# Shaping a minibinder for an OmpR family response regulator

The target is a DNA-binding response regulator of the OmpR family from Sphingomonadales, possibly just one domain of it.

Target sequence: MTQTQPRLLLIDDEPALAEFLAGAATSSGFQPIIADDHEHFRRCYVEDSPELVAIDLGMPGMDGIELLRFLAEQKACQPILIISGFDRRILESAFNLGEEMGLKMVGPVSKPARLEELEMLLVQLREQLVR

Starting minibinder, 92 residues: SNEARAELYRRVFEYYDEVFGKALAGDPRYRRLRKRIKEALELLDQGDLSEEEIRILLAILEVYLNMMEKLLESYASSRGGRRRRRRFRRRR

In silico complex, binder last:
Amino acid sequence: MTQTQPRLLLIDDEPALAEFLAGAATSSGFQPIIADDHEHFRRCYVEDSPELVAIDLGMPGMDGIELLRFLAEQKACQPILIISGFDRRILESAFNLGEEMGLKMVGPVSKPARLEELEMLLVQLREQLVR
Amino acid sequence: SNEARAELYRRVFEYYDEVFGKALAGDPRYRRLRKRIKEALELLDQGDLSEEEIRILLAILEVYLNMMEKLLESYASSRGGRRRRRRFRRRR
């Protein structure tokens, strides 16, 4: 009867921001798993079976929509959080696309993320998972 | 270019809506996709987005247009006078 924290797979290539997000995840009861590119993300998703996924849409040179397509192809059932510094209208458009693809979308969260907003969301999601 | 891609997607959508829009106006799937595509095209028209934001939005449009194409193929198939005998396969 080994108790493990639910895992949050996040993709973000900025070390300071990744550490901020990982810290918020830890304080909210998640074990963070950080991917720094799409291939690393795909491997972690398959190998670690995370209970929550967070995608930074704004990573240079990487198409965050491709990751949403990957998750849809995997028939992902866990909550998918998107985060970006993009215009809120773009963030909402990506959110709506994820829902149209059948993903369980949560958030979205605009950068710069406020710690209180992020922690409230993560705690709420954590509570849903323990049921 | 992003501009060329946006113009292509606009023309593709306008063609689909011109040909099929009245026939599918009552289909909730068509209405939902149509609404999303129009919203994305309107965002492109506002001209206040960065190049990276435009690229993301074009990627979103591509996915929506693919979804709309699949819906239209299903409709065209059923209109071809070969009403799908698959309806009785649903076992009423």

The target's site is largely helical, with contributions from nearby loops. It offers hydrophobic side chains (I65, F86, I90, A94, L97 and M101), polar ones (S93 and N96) and charged ones (including R69, D87, R89 and E100). The binder meets it with helix 2, helix 3 and the loop between them.

All structures and outcomes here are a structural model's predictions, plausible but not verified by measurement. Each step modifies the running best, which at first is the starting design.

## Step 1: L43->I + M67->L

If L43->I + M67->L is applied to the binder, predicted binding goes up. In helix 2, I43 rests against target R89 as leucine did. In helix 3, L67 stays against target E100 but gives up methionine's contact with target M101. Less flexible side chains may cost less to hold in place, though the contacts do not explain the gain. Both changes are carried forward.

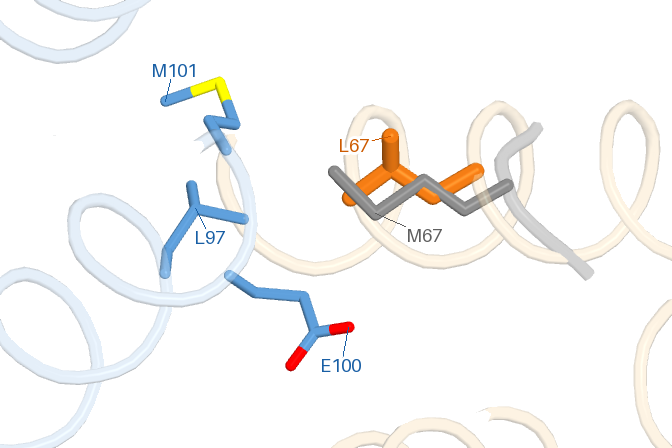
Binder M67->L, with the old side chain in gray, the new one in orange, and target L97, E100 and M101 in blue. These views use one predicted model apiece and draw its polar contacts as dashes; the text goes by what most predictions agree on, which may be fewer bonds.

## Step 2: R36->E + E52->D

Once R36->E + E52->D is made, the modelled interaction is undermined. E36 adds a hydrogen bond to target N96, but the shorter D52 only grazes target P60 and F86, where glutamate lay against the latter. Binder D48 also loses its salt bridge to target R89, and L49 and I56 lose some packing. The new bond apparently cannot repay these losses, and neither change is kept.

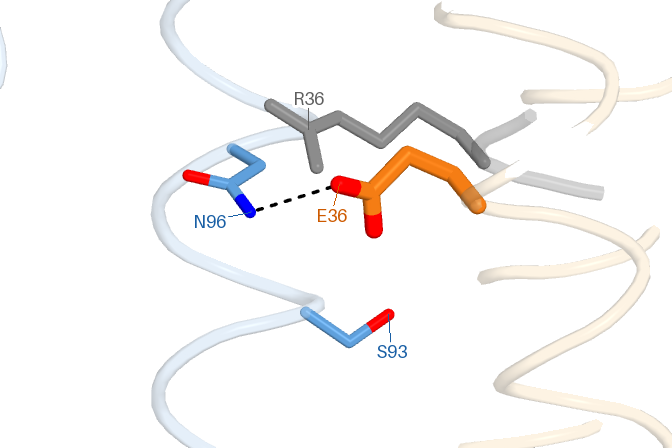
Binder R36->E beside target S93 and N96.

## Step 3: D48->M + Y64->N

After D48->M + Y64->N, the binder shows a large loss in predicted affinity. Uncharged M48 cannot form the salt bridge to target R89. Y64 both leaned on target L97 and hydrogen-bonded to its backbone, whereas the small N64 hardly reaches it. Binder L49 and I56 also come away from target I90. Either change could be responsible, and both are dropped.

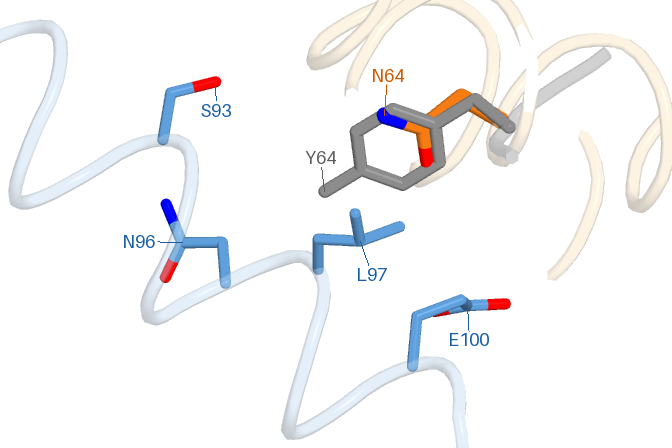
Binder Y64->N with target S93, N96, L97 and E100.

## Step 4: L33->Y + L57->F

If L33->Y + L57->F is applied, binding is expected to fall sharply. Y33 keeps leucine's contact with target E100. F57 spreads from target I90 onto target R89 and S93, while binder L49 loses its hold on that isoleucine. The rigid ring may crowd its neighbours, although the tyrosine could also be at fault. The running best stands.

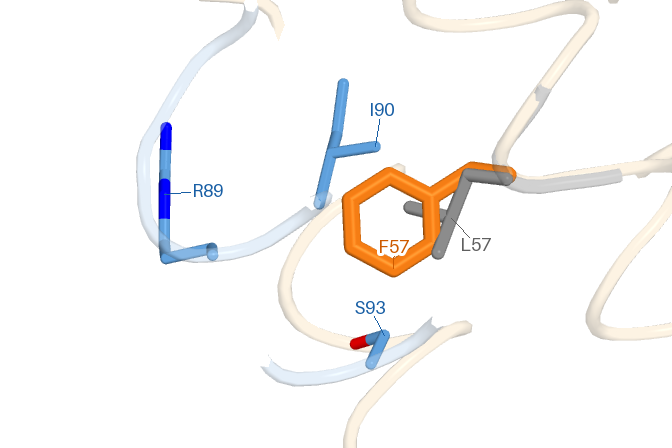
Binder L57->F with target R89, I90 and S93.

## Step 5: Q46->L + I60->R

Once Q46->L + I60->R is made, the predicted interaction is severely weakened, and the binder can no longer be placed reliably. In the running best, Q46 hydrogen-bonds to target R89, and I60 nestles among target I65, S93, A94 and L97. A leucine side chain cannot make that bond, and arginine would bring a charge into a mostly nonpolar patch, which is probably costly. The pair is discarded.

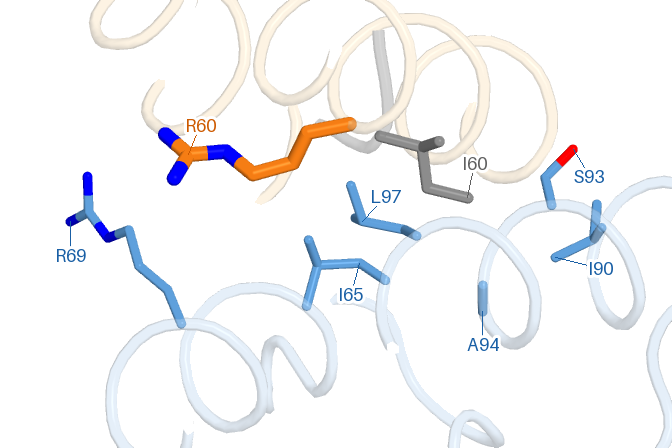
Binder I60->R with target I65, S93, A94 and L97 among the residues drawn.

## Step 6: E53->T + Y64->W

After E53->T + Y64->W, computed affinity is far below that of the running best. T53 still touches target I90, but loses glutamate's contact with target F86 and its hydrogen bond to the backbone of target D87. W64 lies across target N96, L97 and E100 without tyrosine's backbone bond. The binder's loop residues D48 and L49 also disengage. A broader ring seems not to make up for these losses, and neither change survives.

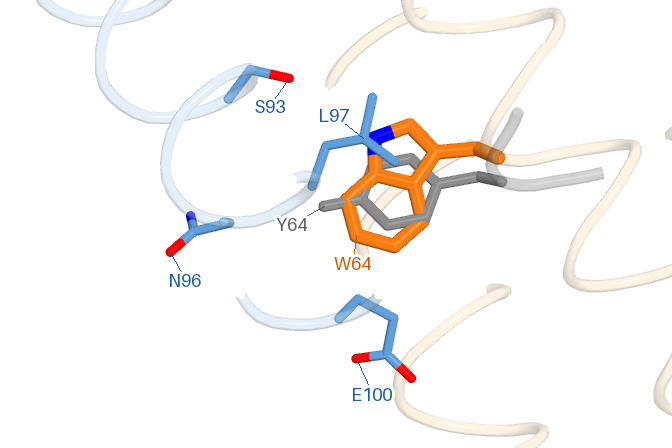
Binder Y64->W beside target S93, N96, L97 and E100.

## Step 7: R36->I + L67->I

If R36->I + L67->I is applied, predicted binding goes down. I36 touches target E100 as well as target N96, and I67 retains leucine's contact. Binder R32 and Y64 even gain polar interactions, though Y64 leaves target E100. The contacts offer no clear explanation, and the running best is unchanged.

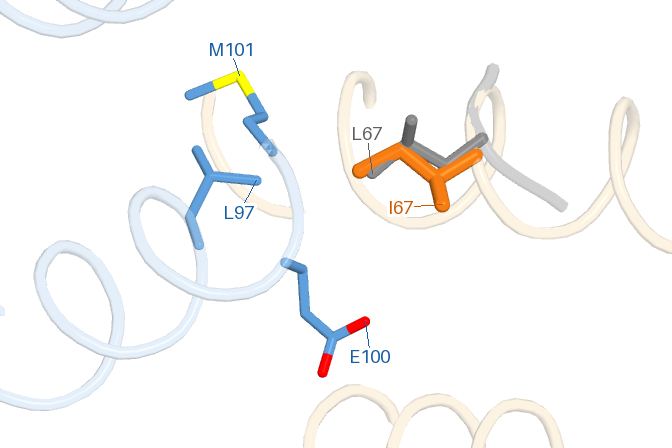
Binder L67->I with target L97, E100 and M101.

## Step 8: L49->K + E53->M

Once L49->K + E53->M is made, the modelled interaction is badly undermined. L49 sat against target D87 and I90, but lysine finds no lasting partner. M53 preserves the packing against target F86 and I90 but not the backbone hydrogen bond. With binder D48's salt bridge also gone, the loop end of the interface appears to loosen. Both changes are set aside.

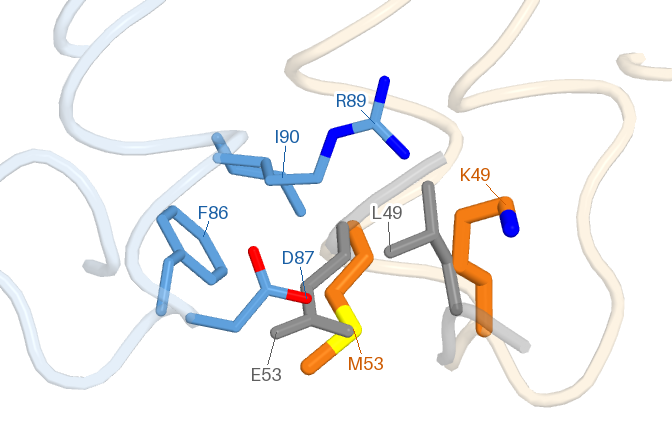
Binder L49->K + E53->M with target F86, D87, R89 and I90.

## Step 9: L33->Y + I43->D

After L33->Y + I43->D, the binder shows a steep loss in expected affinity. Y33 still meets target E100, and D43 still meets target R89, though without a salt bridge. Aspartate may pay for shedding water and get little back. However, Y33 also appeared in step 4, so it remains a suspect. Neither change is retained.

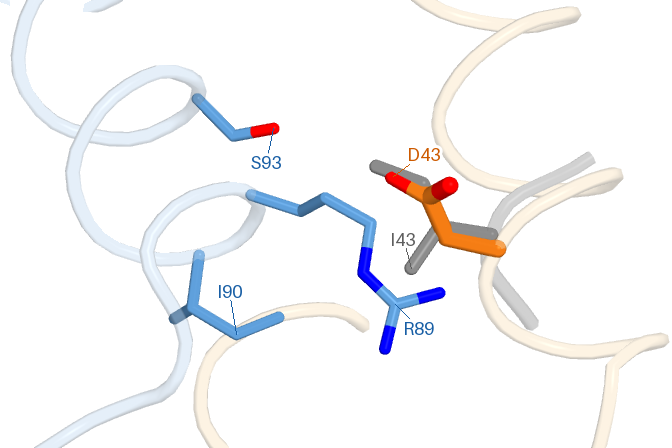
Binder I43->D beside target R89, I90 and S93.

## Step 10: S74->K + R84->M

If S74->K + R84->M is applied, predicted binding stays about flat. These binder positions, in helices 3 and 4 respectively, have no persistent contact with the target before or after, which probably explains the indifference. The running best stays as it is.

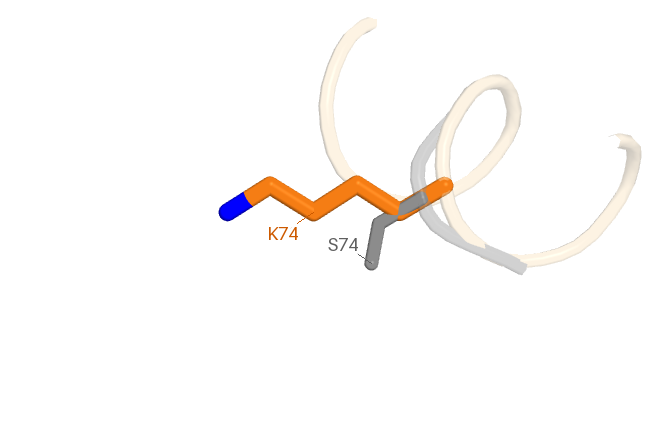
Binder S74->K, with no target residue near enough to draw.

## Step 11: R36->Y + I56->T

Once R36->Y + I56->T is made, the modelled interaction is strengthened. The ring of Y36 covers target N96 and E100, where arginine lay against only the first. The smaller T56 keeps target I65 and F86 but releases target I90.

Binder R29 and Y64 gain hydrogen bonds to the backbone of target E100 and S93 respectively, while L49, L57 and Y64 shed some packing. The ring and new bonds may outweigh those losses, but step 7 gained some of the same contacts without benefit. Both changes enter the running best, and neither can be credited alone.

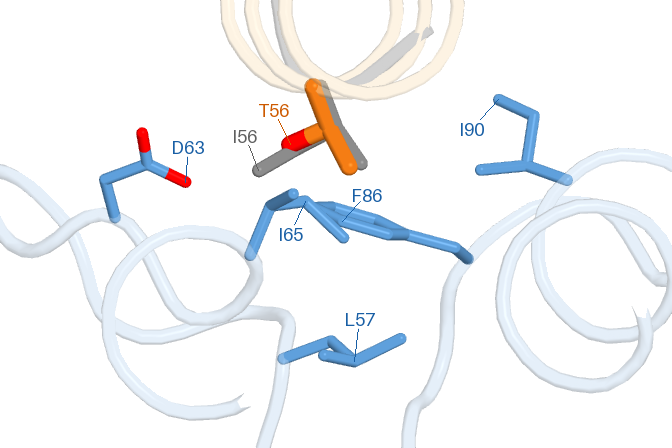
Binder I56->T with the target's L57, D63, I65, F86 and I90.

## Step 12: R32->Q + Y36->N

After R32->Q + Y36->N, predicted affinity drops far below the running best. Q32 touches target E100 but cannot keep arginine's salt bridge. N36 trades the ring's packing for a hydrogen bond to that same glutamate, and binder R29 loses its salt bridge and backbone bond there. This suggests that target E100 is better served by positive partners than by neutral amides. The pair is dropped.

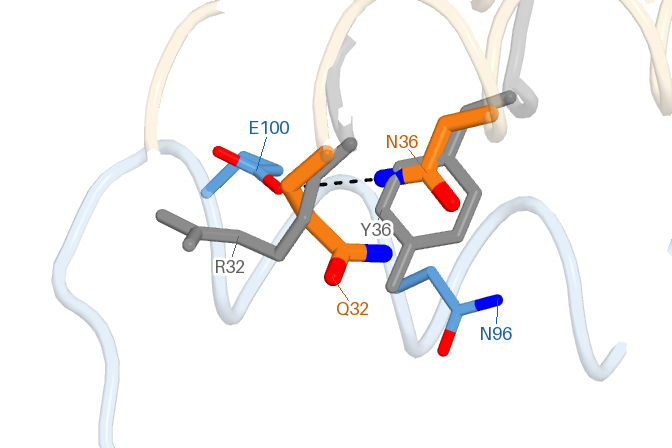
Binder R32->Q + Y36->N with target N96 and E100.

## Step 13: R29->W + E53->I

If R29->W + E53->I is applied, computed binding goes down a long way. W29 hydrogen-bonds to target E100 but lacks arginine's charge pairing. I53 lies against target F86 and I90, yet its side chain cannot bond to the backbone of target D87. A new salt bridge from binder E62 to target R69 seems too little compensation, and neither change is kept.

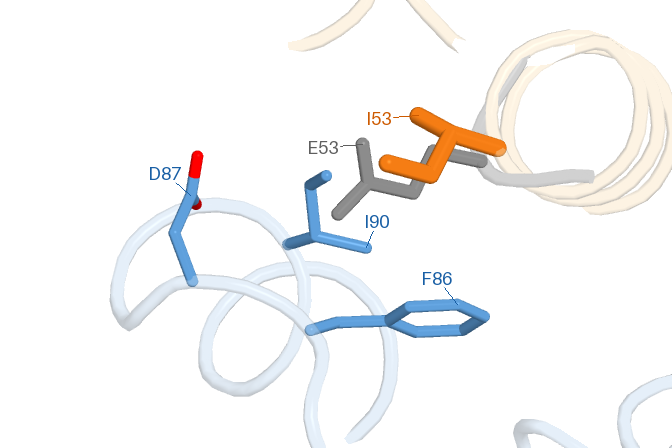
Binder E53->I beside target F86, D87 and I90.

## Step 14: I43->E + I60->T

Once I43->E + I60->T is made, the predicted interaction is greatly weakened, with no trustworthy arrangement of the complex. The isoleucines formerly met target R89 and the patch around target A94 and L97, respectively. Together with step 5, this suggests that binder position 60 needs a nonpolar side chain, although neither step changes it alone. The running best holds.

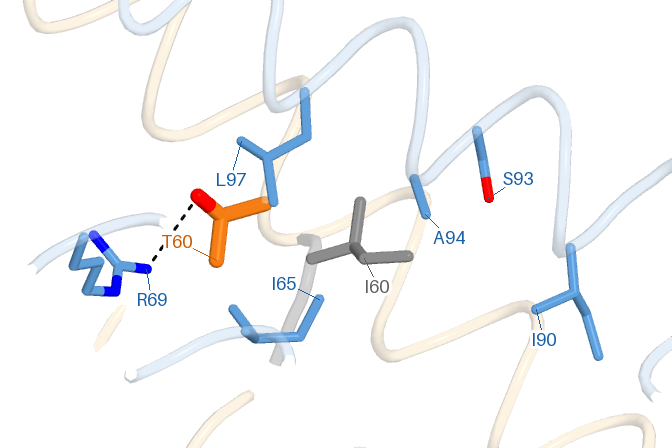
Binder I60->T with target I65, R69, I90, S93, A94 and L97.

## Step 15: R32->F + Y64->Q

After R32->F + Y64->Q, the binder shows a large loss in modelled affinity. F32 merely brushes target E100, whose salt bridges to binder positions 32 and 29 disappear. Q64 skims target S93 and L97 without tyrosine's bonds to their backbone. Being able to donate a hydrogen bond seems insufficient without the ring that positions the donor. Both changes are rejected.

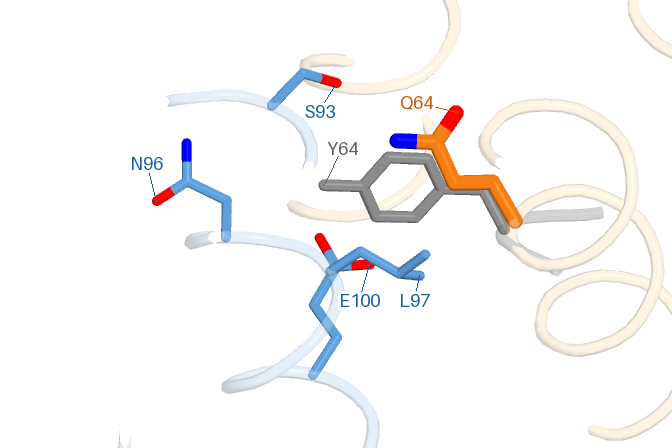
Binder Y64->Q with target S93, N96, L97 and E100.

## Step 16: A40->V + E53->L

If A40->V + E53->L is applied, binding is predicted to fall heavily. V40 in helix 2, like alanine, scarcely reaches target S93. L53 keeps target F86 and I90 but loses the backbone bond, and binder L49, E52 and I60 each lose some packing, though L57 regains some. Hydrophobic contact again appears insufficient at position 53, and the pair is left behind.

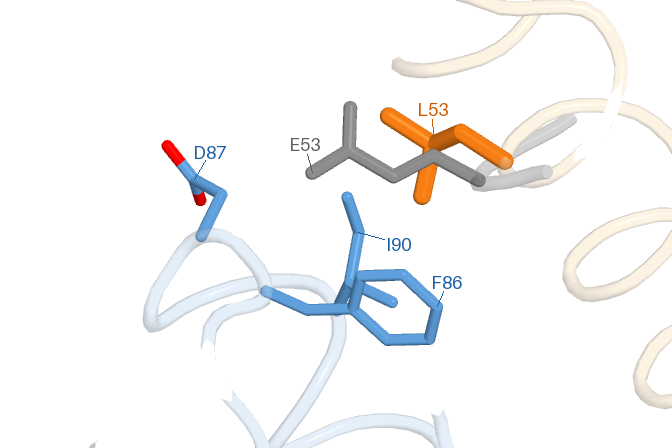
Binder E53->L with target F86, D87 and I90.

## Step 17: E53->D + L67->F

Once E53->D + L67->F is made, the computed interaction is strongly undermined. D53 retains glutamate's contacts, backbone bond included, and F67 extends from target E100 to target L97 and M101. However, binder E52, T56 and V63 separate from target F86, I65 and R69 respectively. A shorter anchor at one end or a bulkier ring at the other may shift helix 3. Neither change is adopted.

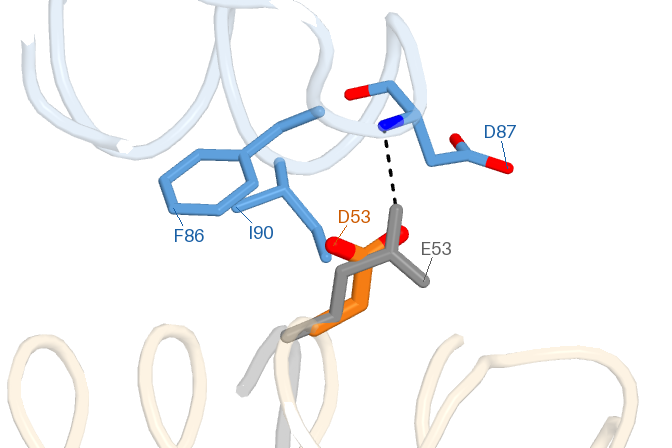
Binder E53->D beside target F86, D87 and I90.

## Step 18: L57->M + N66->E

After L57->M + N66->E, the binder shows a predicted gain in affinity over the running best. Binder L57 only grazed target S93, whereas M57 settles against target I90 and S93, perhaps flexing where the phenylalanine of step 4 could not. Position 66, previously without a steady partner, now forms a salt bridge to target R69, as does binder E62. Either change may contribute, and both are kept.

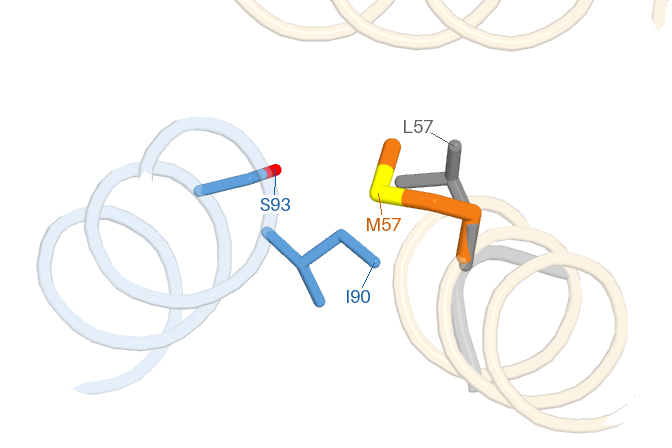
Binder L57->M with target I90 and S93.

## The resulting design

The overall best carries L43->I + M67->L + R36->Y + I56->T + L57->M + N66->E. It is predicted to bind far better than the start, and its interface is modelled with confidence.

Final sequence: SNEARAELYRRVFEYYDEVFGKALAGDPRYRRLRKYIKEALEILDQGDLSEEEIRTMLAILEVYLELMEKLLESYASSRGGRRRRRRFRRRR

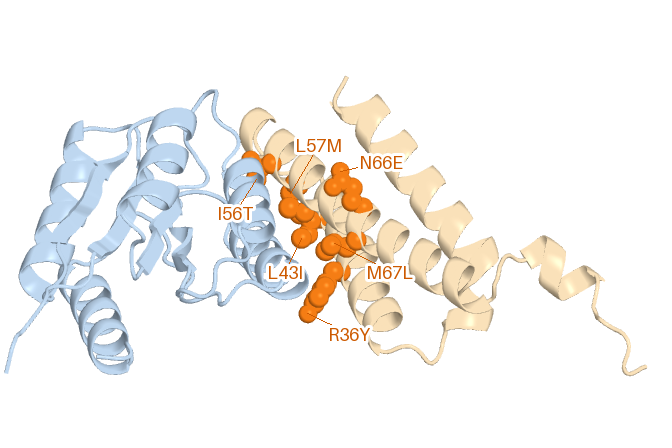
The whole final complex, with the target pale blue, the binder pale orange and side chains that differ from the start as orange spheres.

## What this target wants from a binder

Because changes come in pairs, preferences at single positions are inferences. On binder helix 3, the predictions favor nonpolar I60 in the patch formed by target I65, A94 and L97, supported by T56, flexible M57 and L67. They favor glutamate at 53 and tyrosine at 64, each combining packing with hydrogen bonding to the target's backbone.

Around this core, they favor complementary charges: binder R29 and R32 for target E100, binder D48 for target R89, and binder E62 and E66 for target R69. Aromatic Y36 and aliphatic L33, I43 and L49 supply further packing from the binder's helix 2 and loop.

The predictions argue against polar residues at 60, replacing E53 or Y64, removing the salt-bridging charges, and adding charges at 43 or 49. Aromatic rings at 33, 57 or 67 also appear only in designs with much weaker predicted binding, even where the ring touches more of the target.